The starting design is a nanobody, a single antibody domain with three binding loops (CDR1, CDR2 and CDR3) on a supporting framework. Its target is the toxin CcdB from Enterobacterales, and modelling does not settle on any one way for it to sit there. All structures and outcomes here are computed: gains and losses describe the predicted quality of the interface, and none has been checked by experiment.

Target sequence: MQFDVYEYKRTSHYQLFVDVQSNILDTPGFRMAIPLVDASLLSEKVSKELLPIVQLNGTAYRLKTDDVVSVSKSVFGDKVGSLAIYETEIKDAINMLFWGV

Starting nanobody: QVQLQESGGGLVQAGGSLRLSCAASGRTSSILAMGWFRQAPGKEREFVAAIVLLIDITNYADSVKGRFTISRDNAKNTVYLQMNSLKPEDTAVYYCAAKALGTGRESITYWGQGTQVTVSS

Here is the predicted structure of the unmutated complex.
Amino acid sequence: MQFDVYEYKRTSHYQLFVDVQSNILDTPGFRMAIPLVDASLLSEKVSKELLPIVQLNGTAYRLKTDDVVSVSKSVFGDKVGSLAIYETEIKDAINMLFWGV
Amino acid sequence: QVQLQESGGGLVQAGGSLRLSCAASGRTSSILAMGWFRQAPGKEREFVAAIVLLIDITNYADSVKGRFTISRDNAKNTVYLQMNSLKPEDTAVYYCAAKALGTGRESITYWGQGTQVTVSS
Repeated sequence: MQFDVYEYKRTSHYQLFVDVQSNILDTPGFRMAIPLVDASLLSEKVSKELLPIVQLNGTAYRLKTDDVVSVSKSVFGDKVGSLAIYETEIKDAINMLFWGV
Repeated sequence: QVQLQESGGGLVQAGGSLRLSCAASGRTSSILAMGWFRQAPGKEREFVAAIVLLIDITNYADSVKGRFTISRDNAKNTVYLQMNSLKPEDTAVYYCAAKALGTGRESITYWGQGTQVTVSS
């Protein structure tokens, strides 16, 4: 589901990703996703509009919006939560990435 | 690569409506987002509206919010711009644009040839 957060099933540079693909748009074998990193790993000077800070299960993360990518459905691990309450912030970051607006 | 063809432009009275279409062809599976820009004579090209296709999010310039709507036909690689409550200030050449991944993972912007919209007083 859009805005659900998953672990990677296989070894990955990132531990978690958020599914950002529309729930009504099917693409065989993949979905668009944004990786999460622990918020402490990025400078406070890094744009919070482009790389939003989110809370998930008591831990602060940054969405690495600039690393948005298609991920194979074969790498979807366990669902660990949802970022649906951050929908506006996530959509704004994606618009900024693609169009600068 | 990717080709974009606009249609639906024309002459319309102020307060009227037009619907622009942009059909994409070629390597369309690489397209991530589509949008509309416009350029009036003697002015810089400006953003109008865009949609990020697989994420299904839209964005609008402040000058057109509430009057224009971008949409797509999922089956036909086509986006539309419904333009309502048109004003003389909306007179411009309207260009379709597509953001796509290139072969080296770089972002490439493709442009249509443009369609004229003229709004008379």

Residues are numbered sequentially along each chain, without an antibody numbering scheme. Every replacement is made in the binder and compared with the current lead, the best design so far.

## Step 1: K99M

K99M, in CDR3, gives a predicted loss. Methionine keeps much of lysine's length but lacks its charged, hydrogen-bonding tip. Neither version docks reliably, so the loss cannot be traced to a contact.

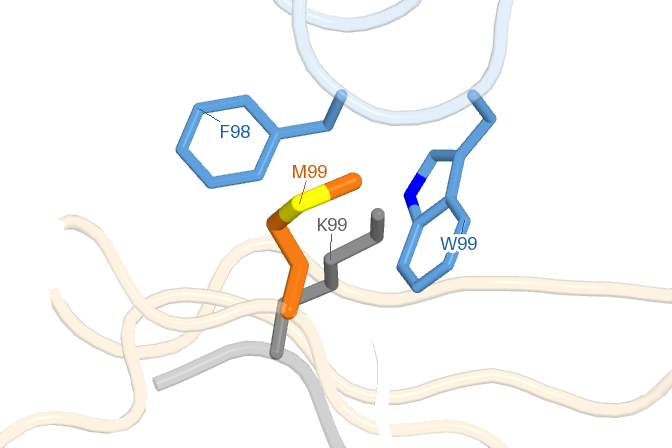
K99M near target F98 and W99, with the old side chain in gray, the new one in orange and target residues in blue. Only one of the repeated predictions is pictured each time, with dashes for its possible hydrogen bonds; some don't hold up in repeat predictions, and the text doesn't count them.

## Step 2: K99E

Reversing the charge with K99E is also a predicted loss, and the placement remains uncertain. Lysine outperforms both a neutral and an acidic substitute, which suggests that its amino group is useful.

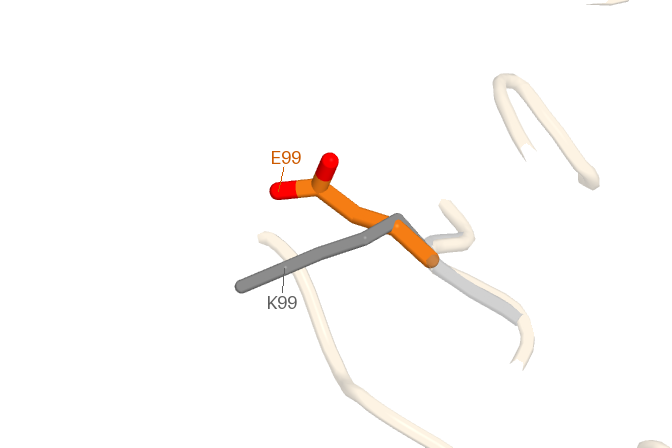
K99E, with the old binder laid onto the new pose and no target residue close enough to draw.

## Step 3: D56G

D56G, in CDR2, leaves the prediction essentially unchanged. Removing the acidic side chain and loosening the backbone does not help the nanobody find a site, and aspartate stays.

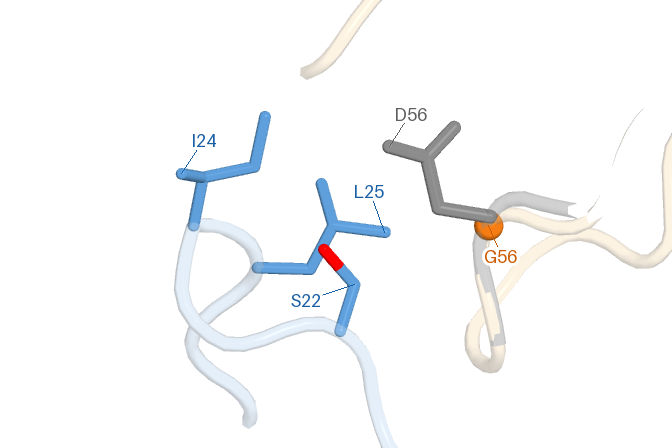
D56G beside target S22, I24 and L25.

## Step 4: I55E

A predicted loss follows I55E, which puts a charge in place of a branched hydrocarbon in CDR2. The position may prefer a nonpolar residue, but there is no dependable pose to test that idea against.

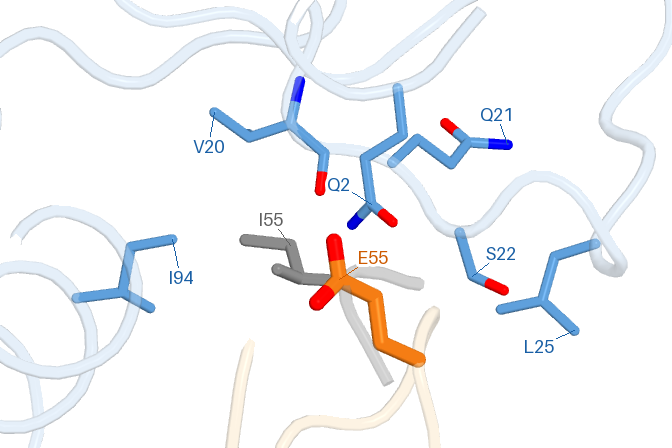
I55E among target Q2, V20, Q21, S22, L25 and I94.

## Step 5: N59V

N59V, in CDR2, brings a large predicted gain. The nanobody now takes a well-defined position, with the valine against N95 and V101 at the target's C-terminal end. A compact nonpolar side chain plausibly suits this spot better than an amide, which must shed water to be buried. Since the whole interface comes into focus at once, the benefit may extend beyond these local contacts. The N59V design becomes the current lead.

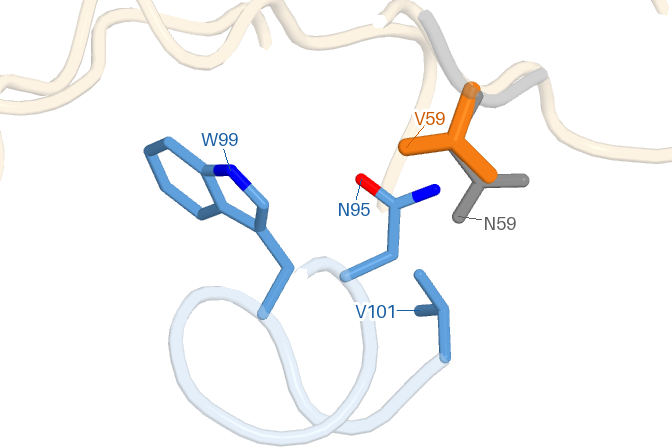
N59V with target N95, W99 and V101.

## Step 6: A97M

With A97M, at the base of CDR3, the predicted loss is large. The alanine lies against target W99, and with methionine there the binder no longer docks reliably. The likely reason is space: a methyl group leaves room for the broad tryptophan ring, whereas a longer chain would compete with it.

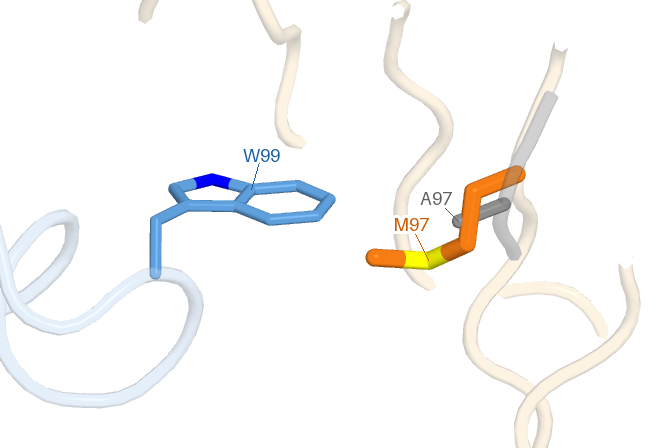
A97M next to target W99.

## Step 7: L54F

L54F, in CDR2, makes no appreciable difference to the prediction. Leucine touches target Q21, T27, F30 and M32, while phenylalanine keeps M32 and otherwise meets V20, I94 and F98. The main-chain hydrogen bond with target S22 survives, and binder I55 picks up target K91. One set of contacts seems to be traded for another of similar worth, and the lead keeps leucine.

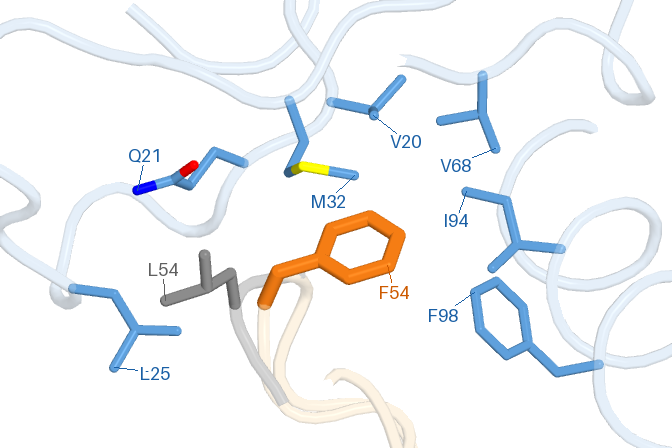
L54F among target V20, Q21, L25, M32, V68, I94 and F98.

## Step 8: I57S

I57S, also in CDR2, produces a predicted loss. Isoleucine rests on K91, I94 and N95 of the target's C-terminal helix. Serine still touches K91 and forms a hydrogen bond to N95, but it gives up I94, and framework residue F47 parts from target W99. The new bond apparently does not make up for what is lost.

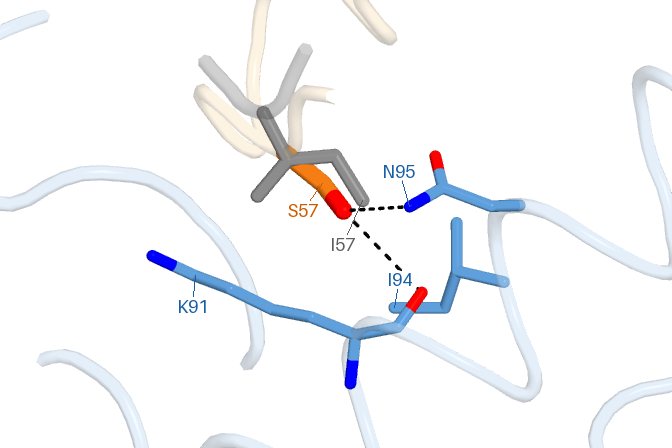
I57S beside target K91, I94 and N95.

## Step 9: I57A

The prediction is about level for I57A. Alanine touches target K91 and bonds to N95 through its backbone, and the backbone of binder D56 gains a hydrogen bond to K91. These may offset the lost contacts: position 57 with target I94, binder F47 with target W99, and binder L54 with target T27. Isoleucine's bulk thus appears dispensable, although the contacts do not clearly explain why alanine fares better than serine. The lead is unchanged.

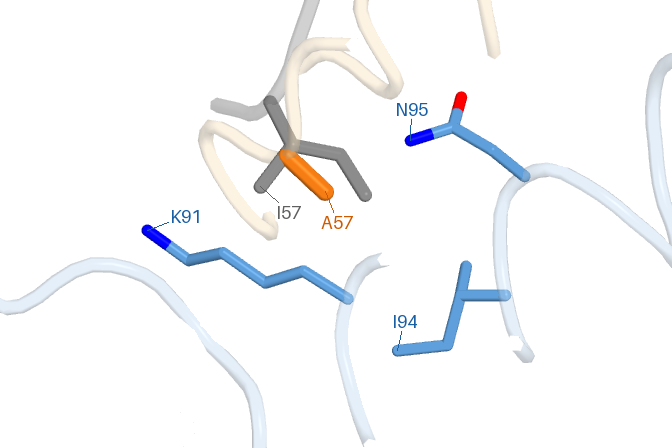
I57A beside target K91, I94 and N95.

## Step 10: G102T

G102T, in CDR3, is neutral in the prediction. Neither glycine nor threonine makes lasting contact with the target, so the added side chain has little to act on. Glycine is retained.

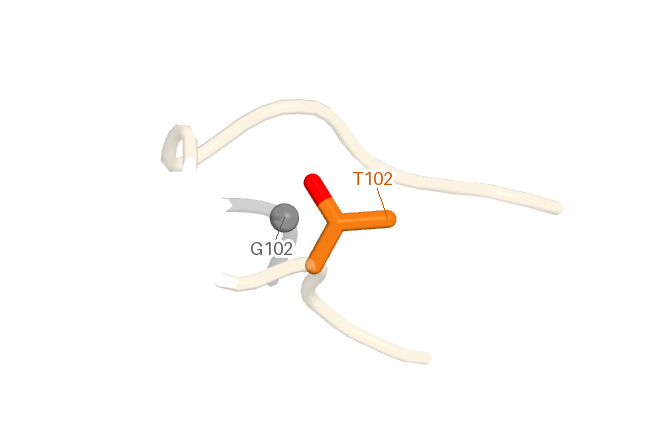
G102T, with no target residue close enough to draw.

## Step 11: I57K

I57K causes a large predicted loss. The contacts with target K91, I94 and N95 give way to an uncertain placement of the whole binder. Since alanine is tolerated here, the removal of isoleucine is unlikely to be the explanation. More probably, the new positive charge is unwelcome beside target K91.

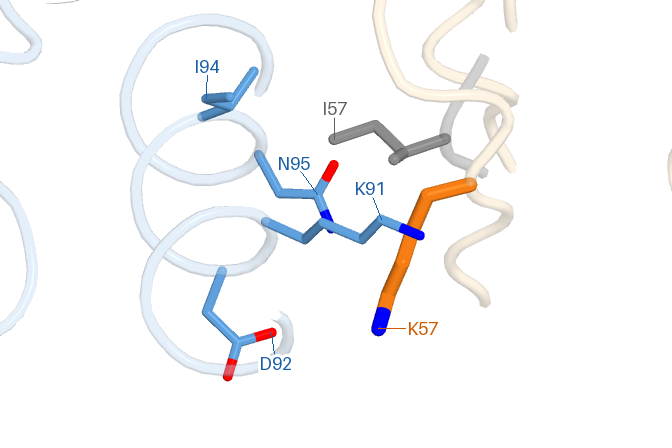
I57K with target K91, D92, I94 and N95.

## Step 12: S107F

S107F, in CDR3, yields a predicted gain. Serine has no consistent partner on the target, whereas phenylalanine reaches L97 and F98. An aromatic ring can cover nonpolar surface beyond the reach of a small hydroxyl side chain, which probably accounts for the improvement. The current lead is now N59V+S107F.

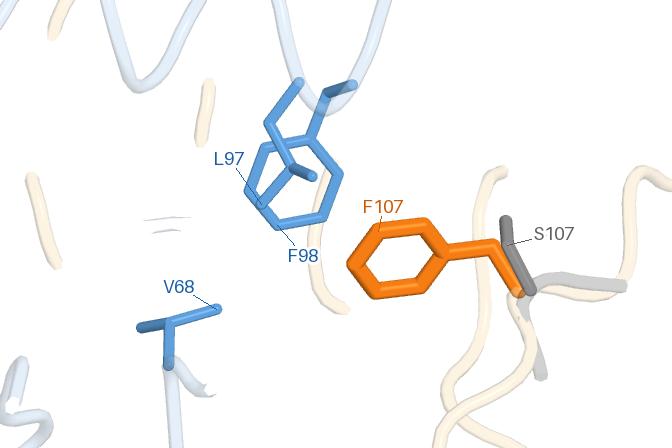
S107F with target V68, L97 and F98.

## Step 13: I57E

I57E registers a predicted gain. Glutamate leaves target I94 but stays against K91 and hydrogen-bonds to N95. The rest of CDR2 adjusts: binder V52 moves from target I94 to W99, and binder L54 releases target T27 and F30. The backbones of binder L53 and L54 each gain a hydrogen bond to target S22.

Serine also touches K91 and bonds to N95, so those contacts alone are an unlikely explanation. A negative charge near K91 would fit both this result and the loss with lysine, though no direct salt bridge appears. The better anchoring of the loop may contribute too. N59V+S107F+I57E becomes the current lead.

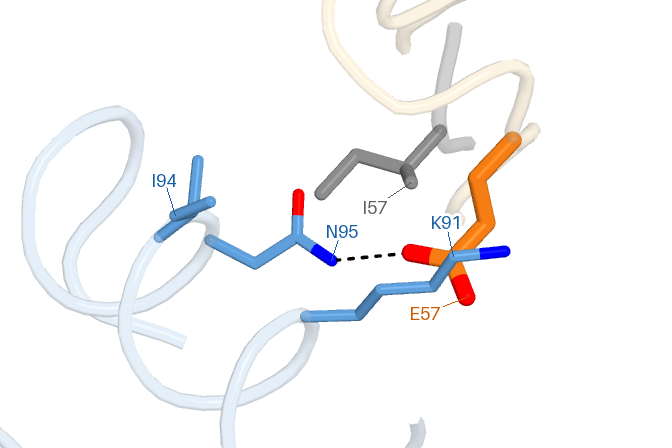
I57E beside target K91, I94 and N95.

## Step 14: E57W

Changing the same position again, E57W leads to a large predicted loss. Tryptophan still touches target K91, but the hydrogen bond to N95 and the negative charge are gone. Its large ring finds no new partner, suggesting that this site has little use for extra bulk.

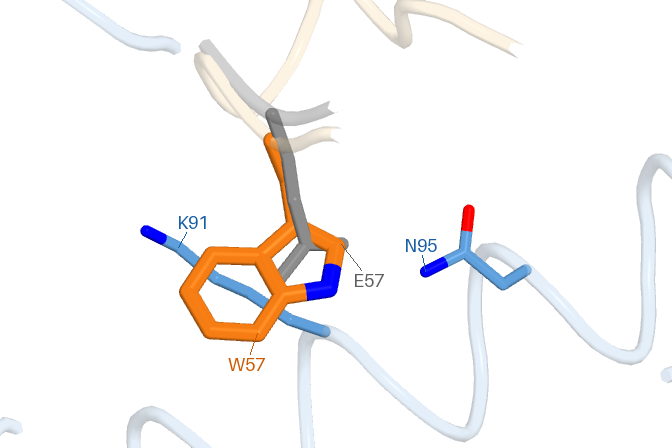
E57W beside target K91 and N95.

## Step 15: I55Y

For I55Y, the outcome is a large predicted loss. Tyrosine touches target K91 and I94 just as isoleucine does, but the backbone hydrogen bond to K91 disappears. Binder L53 also loses its bond to target S22, binder V52 its contact with target W99, and binder L54 its contact with target Q21. The bigger ring seems to unseat the loop, and a new salt bridge between binder E57 and target K91 does not compensate.

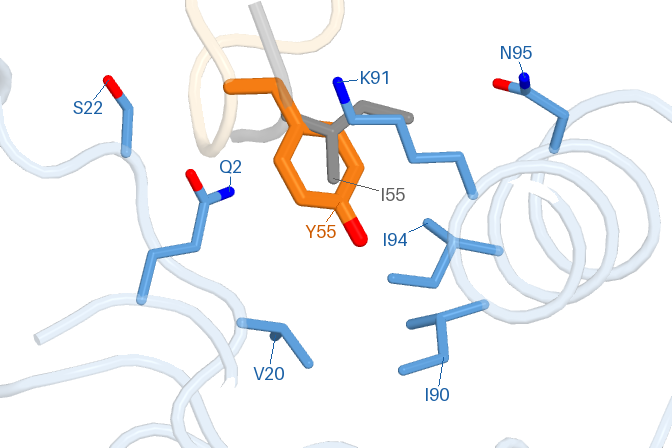
I55Y among target Q2, V20, S22, I90, K91, I94 and N95.

## Step 16: K99W

K99W results in a large predicted loss. In the current lead, binder K99 lies along target F98 and W99 and donates a hydrogen bond to the backbone of F98. The tryptophan keeps only a contact with F98. Lysine appears to do two jobs, covering aromatic rings with its hydrocarbon stem and reaching a backbone carbonyl with its tip. Neither methionine nor glutamate can donate that bond, which is consistent with the earlier losses here.

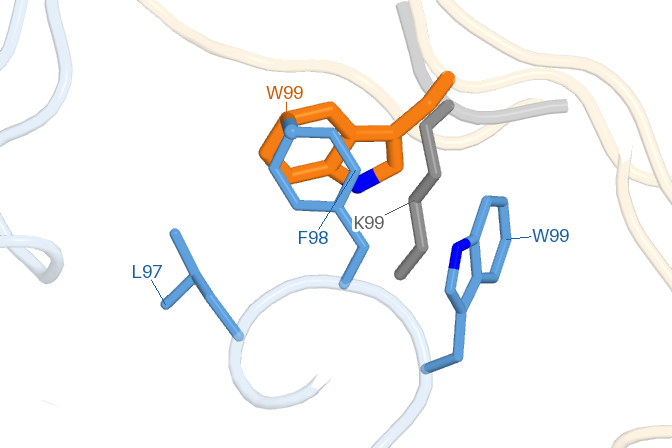
K99W with target L97, F98 and W99.

## Step 17: L54F

Repeated on the current lead, L54F now gives a large predicted loss. Phenylalanine keeps target Q21, M32, I94 and F98 and exchanges L25 for V20. It retains the main-chain pairing with target S22 but loses the additional backbone bond to that residue. Binder L53 and I55 lose their backbone bonds to target S22 and K91, and binder V52 leaves target W99. Binder E57 gains a salt bridge to target K91 and binder V59 touches target V101, but these are not enough.

This replacement was neutral before S107F+I57E. The loop has since gained hydrogen bonds that the larger ring appears to disrupt, so a replacement's effect can depend on the design that receives it.

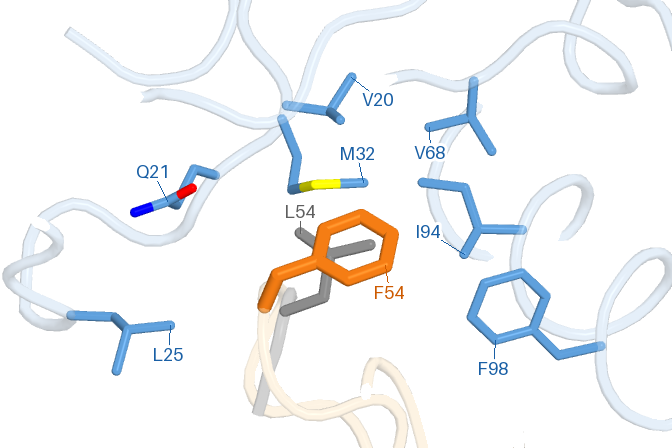
L54F among target V20, Q21, L25, M32, V68, I94 and F98.

## The resulting design

The best design overall is N59V+I57E+S107F, a large predicted gain over the start, with a confidently modelled interface.

Final nanobody: QVQLQESGGGLVQAGGSLRLSCAASGRTSSILAMGWFRQAPGKEREFVAAIVLLIDETVYADSVKGRFTISRDNAKNTVYLQMNSLKPEDTAVYYCAAKALGTGREFITYWGQGTQVTVSS

Some contacts differ from those seen when the replacements were introduced. Binder F107 now lies against target M32 and V68, and binder V59 has no steady target contact, so its early benefit is not fully explained by the final structure.

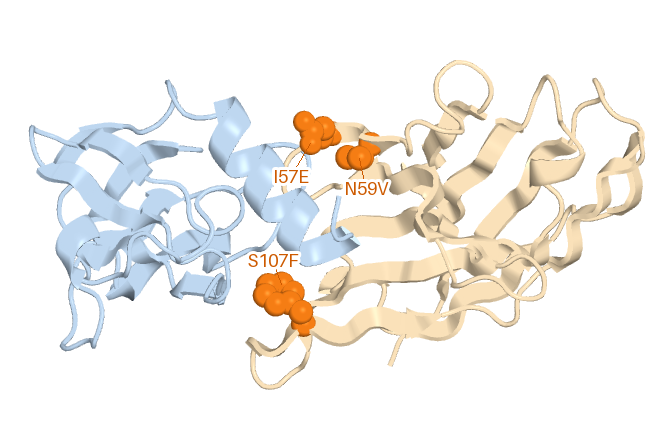
The whole final complex, with the target in pale blue, the binder in pale orange and the side chains that differ from the start as orange spheres.

## What this target wants

The predictions favor nonpolar cover for target F98 and W99. Binder L32, A33 and V52 meet F98, while A33, F37, F47, A50 and V52 surround W99. They also favor lysine at binder position 99, where it touches both rings and bonds to the target backbone. Binder L101 extends the nonpolar surface to target F30 and M32, and phenylalanine is preferred to serine at binder position 107.

In CDR2, the models favor leucine at 54 and isoleucine at 55, which contact target I94 while the loop's backbone bonds to target S22 and K91. Position 57 does best with glutamate, beside target K91 and N95, and position 59 does better with valine than asparagine.

The predictions disfavor aromatic rings at binder positions 54, 55, 57 and 99 once this interface is established. They also disfavor glutamate at 55, lysine or serine at 57, and methionine in place of the small A97. An added salt bridge is not expected to rescue a replacement that disturbs the backbone hydrogen bonds of CDR2.